Client: The target is a DUF2237 domain-containing protein from Dikarya.

Target sequence: MSKSLNVFKQPLTLHSTTPLTGYLRTGYCEVPASDFGNHAIAAEVTEEFLDFTAKQGNDLRPIPGMKGGCKWCLCASRWLEAFEARERDPSGEKIVPKVWLSATNEKALGKVRLEDLRAFAVDGKE

Starting nanobody: EVQLVESGGGLVQPGGSLTLSCAASGFTFSNYDMAWYRQAPGKKRELVAGVSPGGDTSYMDSVKGRFTISRDNAKNSVYLQMNSLRAEDTAVYYCAARDHILIRPEFDYWGQGTLVTVSS

Co-folded model of the target and the binder:
């Protein structure tokens, strides 16, 4: 059980154990002080995102098992880069990872707006 | 061969300012988290400030508003601007680097340190 809060100020939910994700490798998108990357965003990456973010200097493919469809706790600023580039990139919105709001740490809101996350959310649309 | 070389330490009066620099070589700097740690006599080494490849920063509470970390990927360098220095900031300051992709708390490389003394 995580003691961190999600973007709704409720207990953070598990994101993934296959692959085991999170800065602390607990499956939760925990963001301790030493996590400078703010790996707060509970995402499902796409191949297009992996290509895009690698071009930005953030090559995630060396992570064992990393490929499109993987759930991963992403750096908030890297998600934002993809979001902001979505209208200019040849792959369009496919470069923006889908997110689970219930598993996204509230610290993401220091970098990204909740309404922008909602546009790509799998949960919380209801 | 990885090297992290700190500079800019010295003696400064309370309320003064100092800029620490760390020059890095031997790895792809733009892929690494960079951090400043410090260790005062008789105390454990503690995180002071950190910066990710994407420019996200983190600071310990006691230095927020007084210290600013920055990086220059073109010069393979990281800096710590220290303002409003206090006696409690006296410590050896270490530059540290960690591969951002591995996404873990442990740092891979450490510099030799530079001494900052804040004294009347």
């Amino acid at each position: 059980m995580s003691k961190s809060l999600n973007v709704f100020k409720q207990p953070l939910t598990l994101h993934s154990t296959t692959p085991l994700t999170g800065y602390l490798r607990t499956g939760y998108c925990e963001v301790p002080a030493s996590d400078f990357g703010n790996h707060a965003i509970a995402a499902e990456v796409t191949e297009e995102f992996l290509d895009f973010t690698a071009k930005q200097g953030n090559d995630l493919r060396p992570i064992p098992g990393m490929k499109g469809g993987c759930k991963w706790c992403l750096c908030a600023s890297r998600w934002l880069e993809a979001f902001e580039a979505r209208e200019r990139d040849p792959s369009g919105e496919k470069i923006v990872p889908k997110v689970w709001l219930s598993a996204t740490n509230e610290k993401a809101l220091g970098k990204v707006r909740l309404e922008d996350l909602r546009a790509f959310a799998v949960d919380g649309k209801e | 061969e990885v090297q992290l070389v700190e500079s800019g330490g010295g003696l400064v009066q309370p309320g003064g300012s100092l800029t620490l620099s760390c020059a890095a070589s031997g790895f792809t700097f733009s892929n690494y988290d960079m951090a400043w740690y410090r260790q005062a006599p008789g105390k454990k080494r503690e995180l002071v400030a950190g910066v990710s490849p994407g420019g996200d920063t983190s600071y310990m509470d006691s230095v927020k508003g007084r210290f600013t970390i920055s990086r220059d990927n073109a010069k393979n360098s990281v800096y710590l601007q220290m303002n409003s220095l206090r006696a409690e900031d006296t410590a050896v300051y270490y530059c540290a680097a960690r591969d951002h992709i591995l996404i873990r708390p442990e740092f891979d490389y450490w510099g030799q340190g530079t001494l900052v003394t804040v004294s009347s």

Consultant: Every structure and every effect on binding I describe comes from computation, with no measurement behind it.

Client: Numbering sequentially along each chain, what does G to V at position 50 of the binder do?

Consultant: G50 is in CDR2, and its contacts are unknown because the starting design has no reliable placement on the target. The substitution is predicted to be deleterious. The mutant cannot be placed either, so contacts offer no explanation. The start remains the working design.

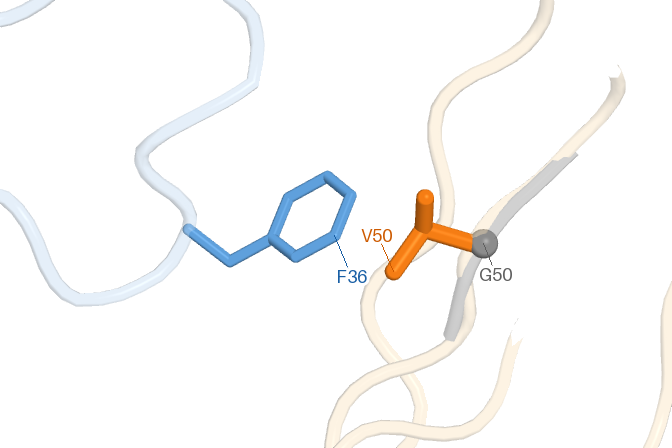
G to V at position 50 near target F36, with the old binder laid onto the new pose, the old residue gray, the new one orange and the target's blue. Only one of the repeated predictions is pictured each time, with dashes for its possible hydrogen bonds; the text goes by what most predictions agree on, which may be fewer bonds.

Client: What about D to Y at position 99 with I to P at position 103?

Consultant: Both are in CDR3, with no known contacts yet. The predicted effect is positive, and this becomes the working design. The binder now has a defined pose, with P103 resting against target Y23 and H39 and Y99 grazing target P62. Proline may stiffen the loop into a fitting shape, though either substitution could be responsible.

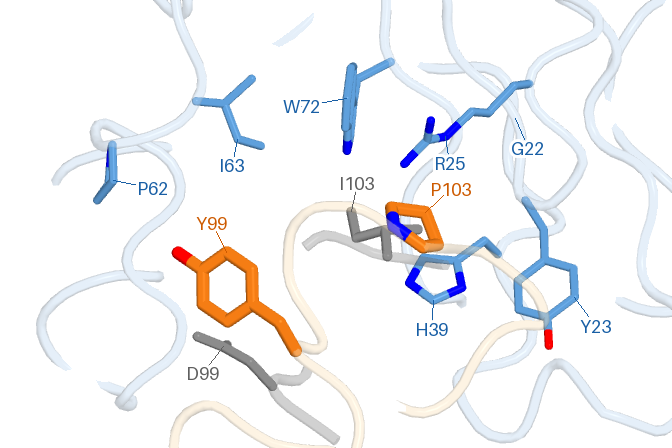
D to Y at position 99 and I to P at position 103, with target Y23, H39 and P62.

Client: And G to K at position 50 with P to D at position 105?

Consultant: G50 lightly touches target F36, and P105 in CDR3 lies against target Y23. The pair brings a large predicted loss. No reliable pose remains, perhaps because both substitutions put charges beside aromatic rings that are better suited by nonpolar neighbors.

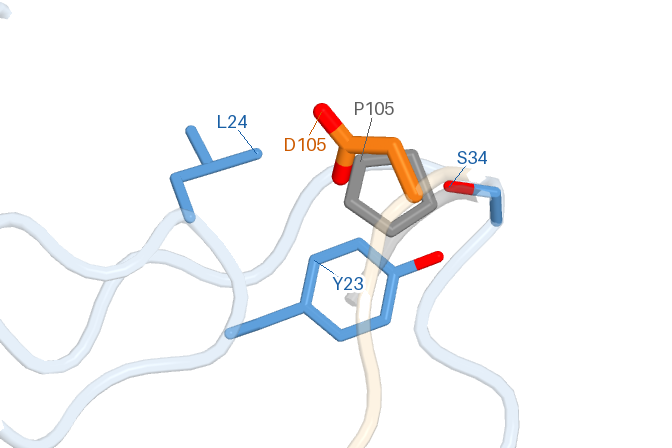
P to D at position 105, laid onto the earlier design's pose, with target Y23, L24 and S34.

Client: How does D to W at position 56 fare with P to Y at position 105?

Consultant: D56 in CDR2 forms a hydrogen bond to target S77 and a salt bridge with target K111, while P105 meets target Y23. This mutant is expected to hurt badly, and its placement is uncertain. Tryptophan cannot replace the salt bridge, and tyrosine may not fit where proline does.

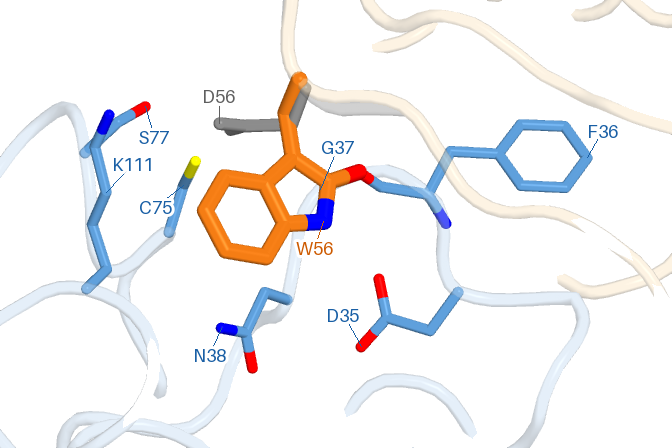
D to W at position 56, with target F36, S77 and K111.

Client: What happens with R to N at position 104 and F to H at position 107?

Consultant: In CDR3, the backbone of R104 hydrogen-bonds to target Y23, and F107 packs against target F36. The predicted effect is negative. There is no dependable pose to inspect, but the smaller, more polar histidine may be a poorer partner for that phenyl ring.

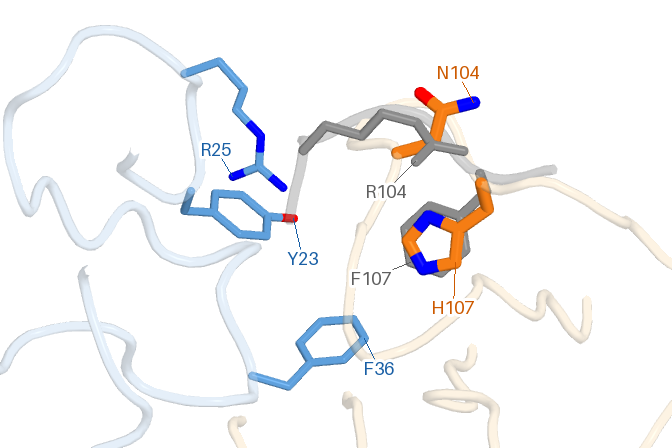
R to N at position 104 and F to H at position 107, with target Y23, R25 and F36.

Client: Take R to Y at position 98 with P to A at position 103.

Consultant: R98 in CDR3 lies against target Y23 and hydrogen-bonds to it and to the backbone of target S34. P103 contacts target Y23 and H39. The combination is predicted to be very harmful, leaving no clear pose. Tyrosine probably cannot reproduce arginine's bonds, and alanine may loosen the loop.

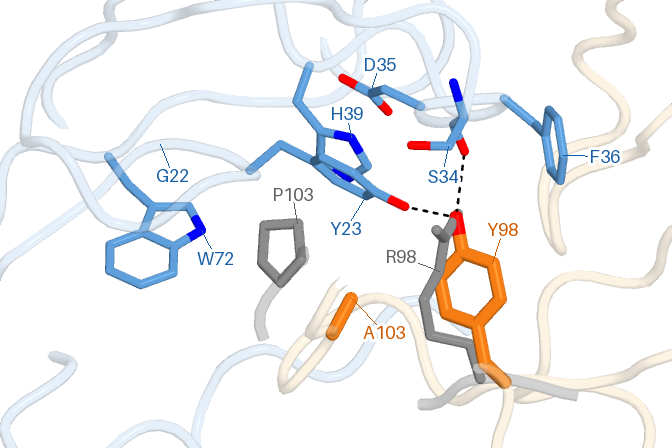
R to Y at position 98 and P to A at position 103, with target Y23, S34 and H39.

Client: What of A to L at position 35 with G to R at position 54?

Consultant: A35 in CDR1 sits against target F36, and G54 in CDR2 just reaches target R78. The predicted loss is large, and the binder has no settled position. Leucine may crowd the target's ring, while the new arginine could be repelled by the target's own.

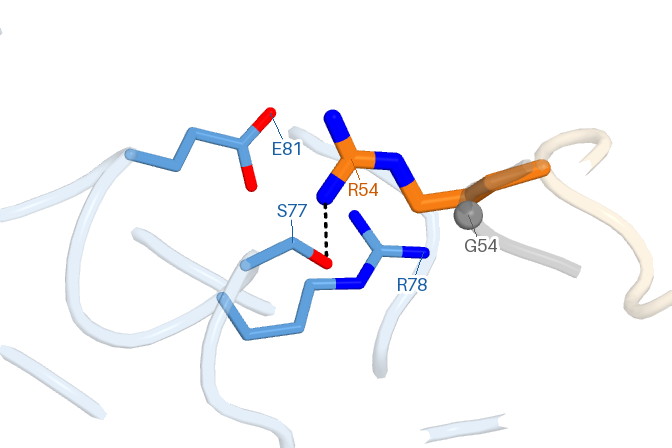
G to R at position 54, with target S77, R78 and E81.

Client: And S to D at position 30 with P to M at position 105?

Consultant: S30 in CDR1 skims target G57, and P105 rests on target Y23. Together the substitutions are predicted to be deleterious, again without a trustworthy pose. The mutants replacing P105 suggest that its compact ring suits this spot, but each carries another substitution.

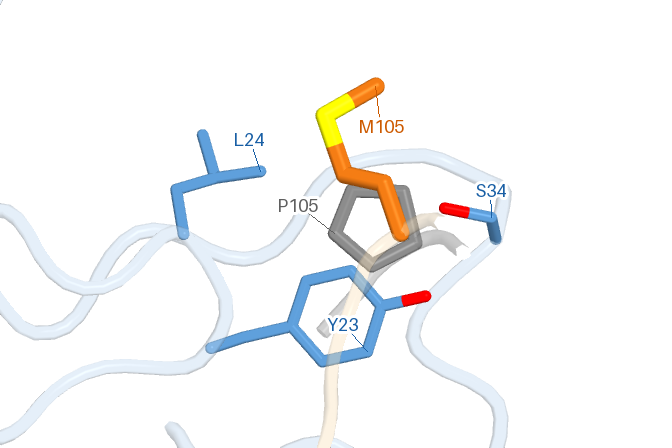
P to M at position 105, with target Y23, L24 and S34.

Client: How about G to M at position 54 with I to P at position 101?

Consultant: G54 has only its glancing contact with target R78, while I101 in CDR3 packs against target L60 and I63. This is a large predicted gain, and both substitutions enter the working design. M54 lies along target S77 and R78, and P101 meets target N58. Binder H100 gains a hydrogen bond to target R78, while P103 leaves target Y23. Methionine plausibly fills empty space as proline reshapes CDR3, but their contributions cannot be separated.

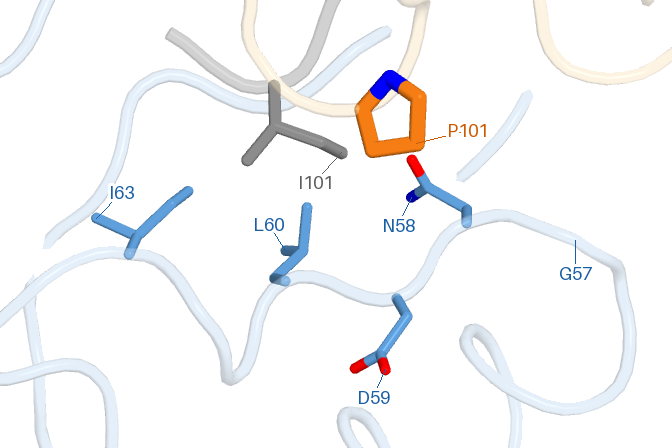
I to P at position 101, with target N58, L60 and I63.

Client: What does R to S at position 98 do alone?

Consultant: R98 still bridges target Y23 and the backbone of target S34. Replacing it is expected to hurt. Serine makes no lasting contact, binder L47 loses target F36, and binder S58 loses its bond to the backbone of target A33, although P103 regains target Y23. Arginine's reach seems to help seat the wider interface.

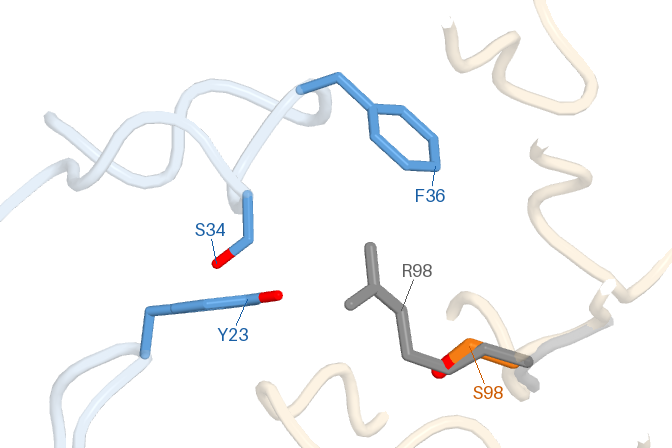
R to S at position 98, with target Y23, S34 and F36.

Client: Consider M to D at position 54 with P to L at position 103.

Consultant: M54 covers target S77 and R78. P103 touches target H39, and its backbone hydrogen-bonds to target R25. The predicted effect is strongly negative, with no credible pose. Aspartate lacks methionine's long nonpolar surface and leucine lacks proline's rigidity, and either could matter.

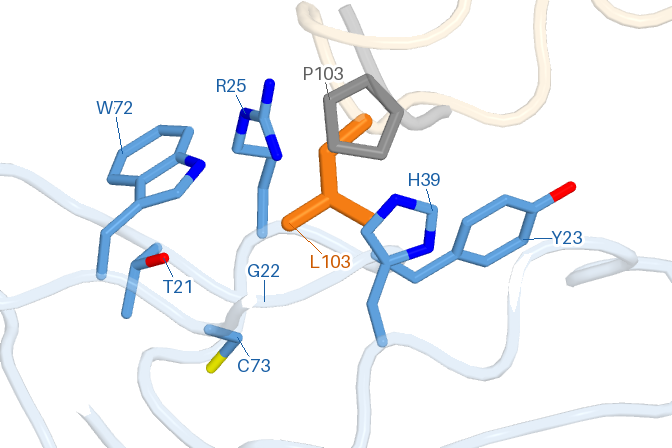
P to L at position 103, with target R25, H39 and W72.

Client: What about G to I at position 50 with F to W at position 107?

Consultant: Both face target F36, G50 faintly and F107 closely. This mutant is predicted to be highly deleterious. Both new side chains pack against that ring, but binder A35 and L47 lose it, and L47 also loses target S34. New contacts from Y99 to the backbone of target D59, L102 to target W72 and P103 to target Y23 do not compensate. The added bulk probably displaces the ring from its other partners.

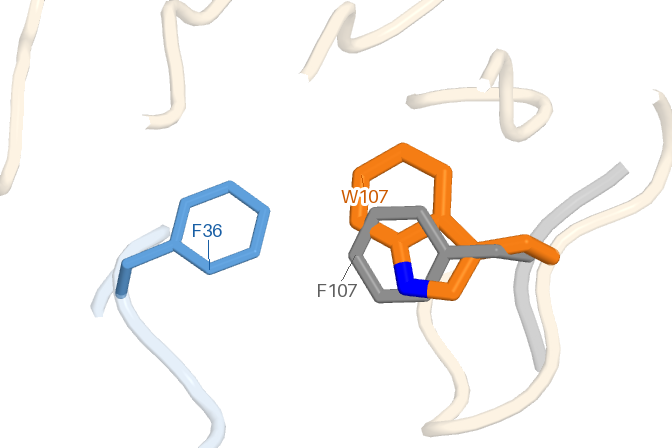
F to W at position 107, with target F36.

Client: And G to L at position 50 with D to I at position 56?

Consultant: G50 borders target F36, and D56 bonds to target S77 and K111. The result is a large predicted loss, with no reliable placement. Isoleucine can make neither polar interaction, and leucine may take up room that the target's ring needs.

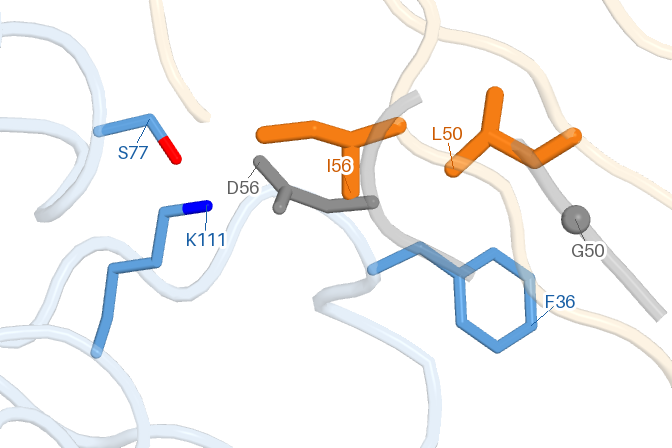
G to L at position 50 and D to I at position 56, with target F36, S77 and K111.

Client: What does H to A at position 100 do?

Consultant: H100 in CDR3 hydrogen-bonds to target R78. The substitution is predicted to be beneficial and joins the working design. A100 only brushes target H39, and binder L102 loses target I63, so the contacts do not explain the gain. A smaller side chain might ease strain in the loop.

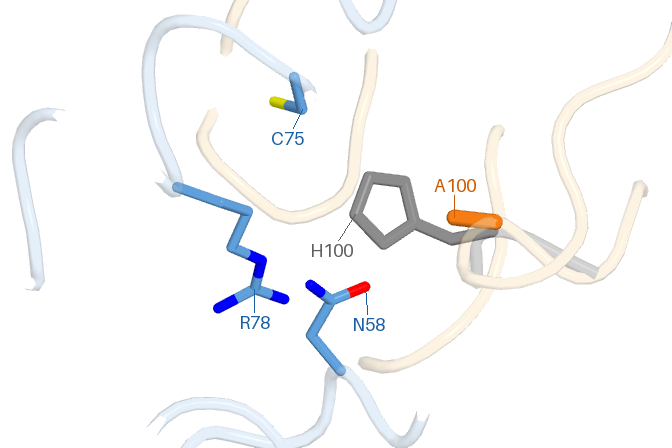
H to A at position 100, with target N58, C75 and R78.

Client: How does P to E at position 103 fare with R to Y at position 104?

Consultant: P103 has its backbone bond to target R25 and its contact with target H39, while R104 now only grazes target Y23. The pair is predicted to be harmful. E103 keeps both interactions and adds packing and a hydrogen bond with target W72. Y104 stays marginal, and the backbone of binder L102 bonds to target R25. The added contacts do not account for the result, but losing proline's rigidity may outweigh them.

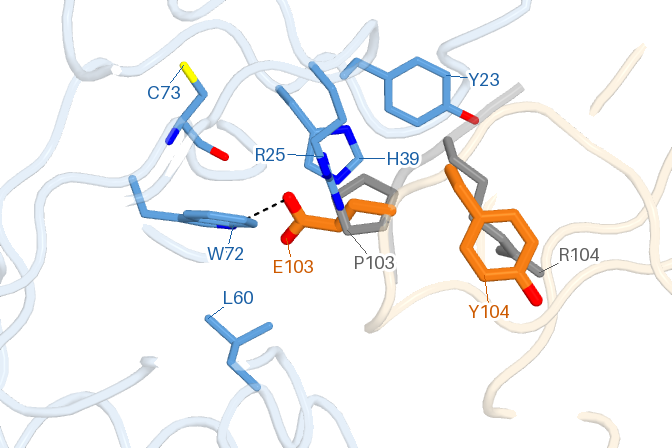
P to E at position 103 and R to Y at position 104, with target Y23, R25, H39 and W72.

Client: And M to L at position 54 with P to L at position 101?

Consultant: M54 now spans target S77, R78 and E81, and P101 sits on target N58. These substitutions are expected to hurt. The leucines keep the same partners, and binder L102 regains target I63, so the contacts reveal no cause. A looser loop or a poorer fit of branched leucine at position 54 is possible.

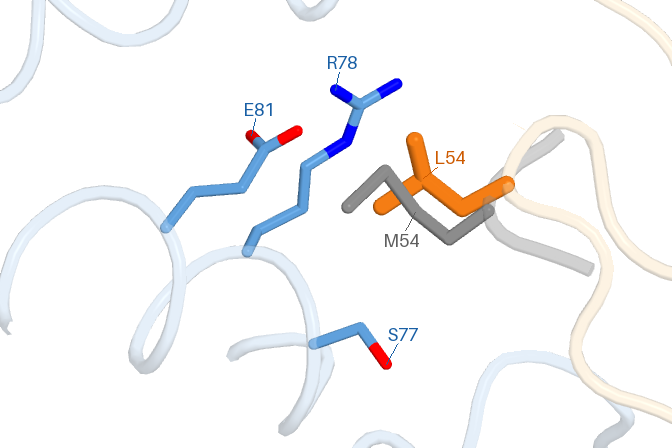
M to L at position 54, with target S77, R78 and E81.

Client: Which design comes out best overall?

Consultant: It is the working design with G to M at position 54, D to Y at position 99, H to A at position 100, and I to P at positions 101 and 103. It shows a large predicted gain over the start, and its interface is modelled with confidence.

Final sequence: EVQLVESGGGLVQPGGSLTLSCAASGFTFSNYDMAWYRQAPGKKRELVAGVSPMGDTSYMDSVKGRFTISRDNAKNSVYLQMNSLRAEDTAVYYCAARYAPLPRPEFDYWGQGTLVTVSS

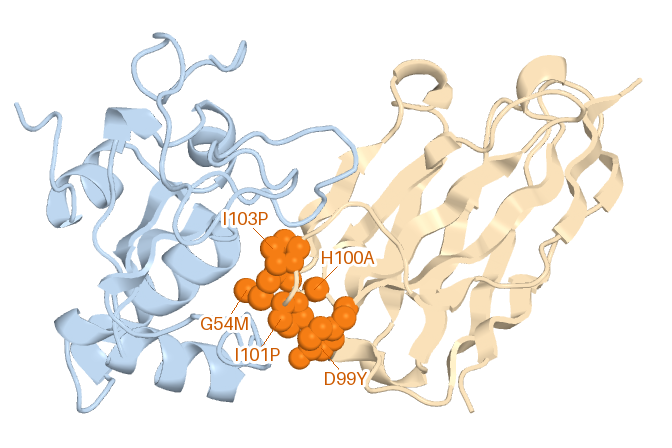
The final complex, with the target pale blue, the binder pale orange and side chains that differ from the start as orange spheres.

Client: So what does this target want from a binder?

Consultant: The predictions favor a snug enclosure for target F36, formed by binder D33, A35, framework L47, S52, S58 and F107, with glycine leaving room at position 50. For target Y23, they favor the long, hydrogen-bonding R98 and the compact P105. In CDR2, they favor an acidic residue at position 56 for target S77 and K111, and flexible methionine at position 54 along the helix bearing target S77, R78 and E81. In CDR3, they favor a small residue at position 100, with prolines at 101 and 103 against target N58 and H39.

They argue against extra bulk around target F36, charge at position 54, shortening R98, and replacing D56 or those prolines. Most of these preferences come from paired substitutions, so only those at positions 50, 98 and 100 have independent support. Extra contacts alone are a poor guide to predicted binding here.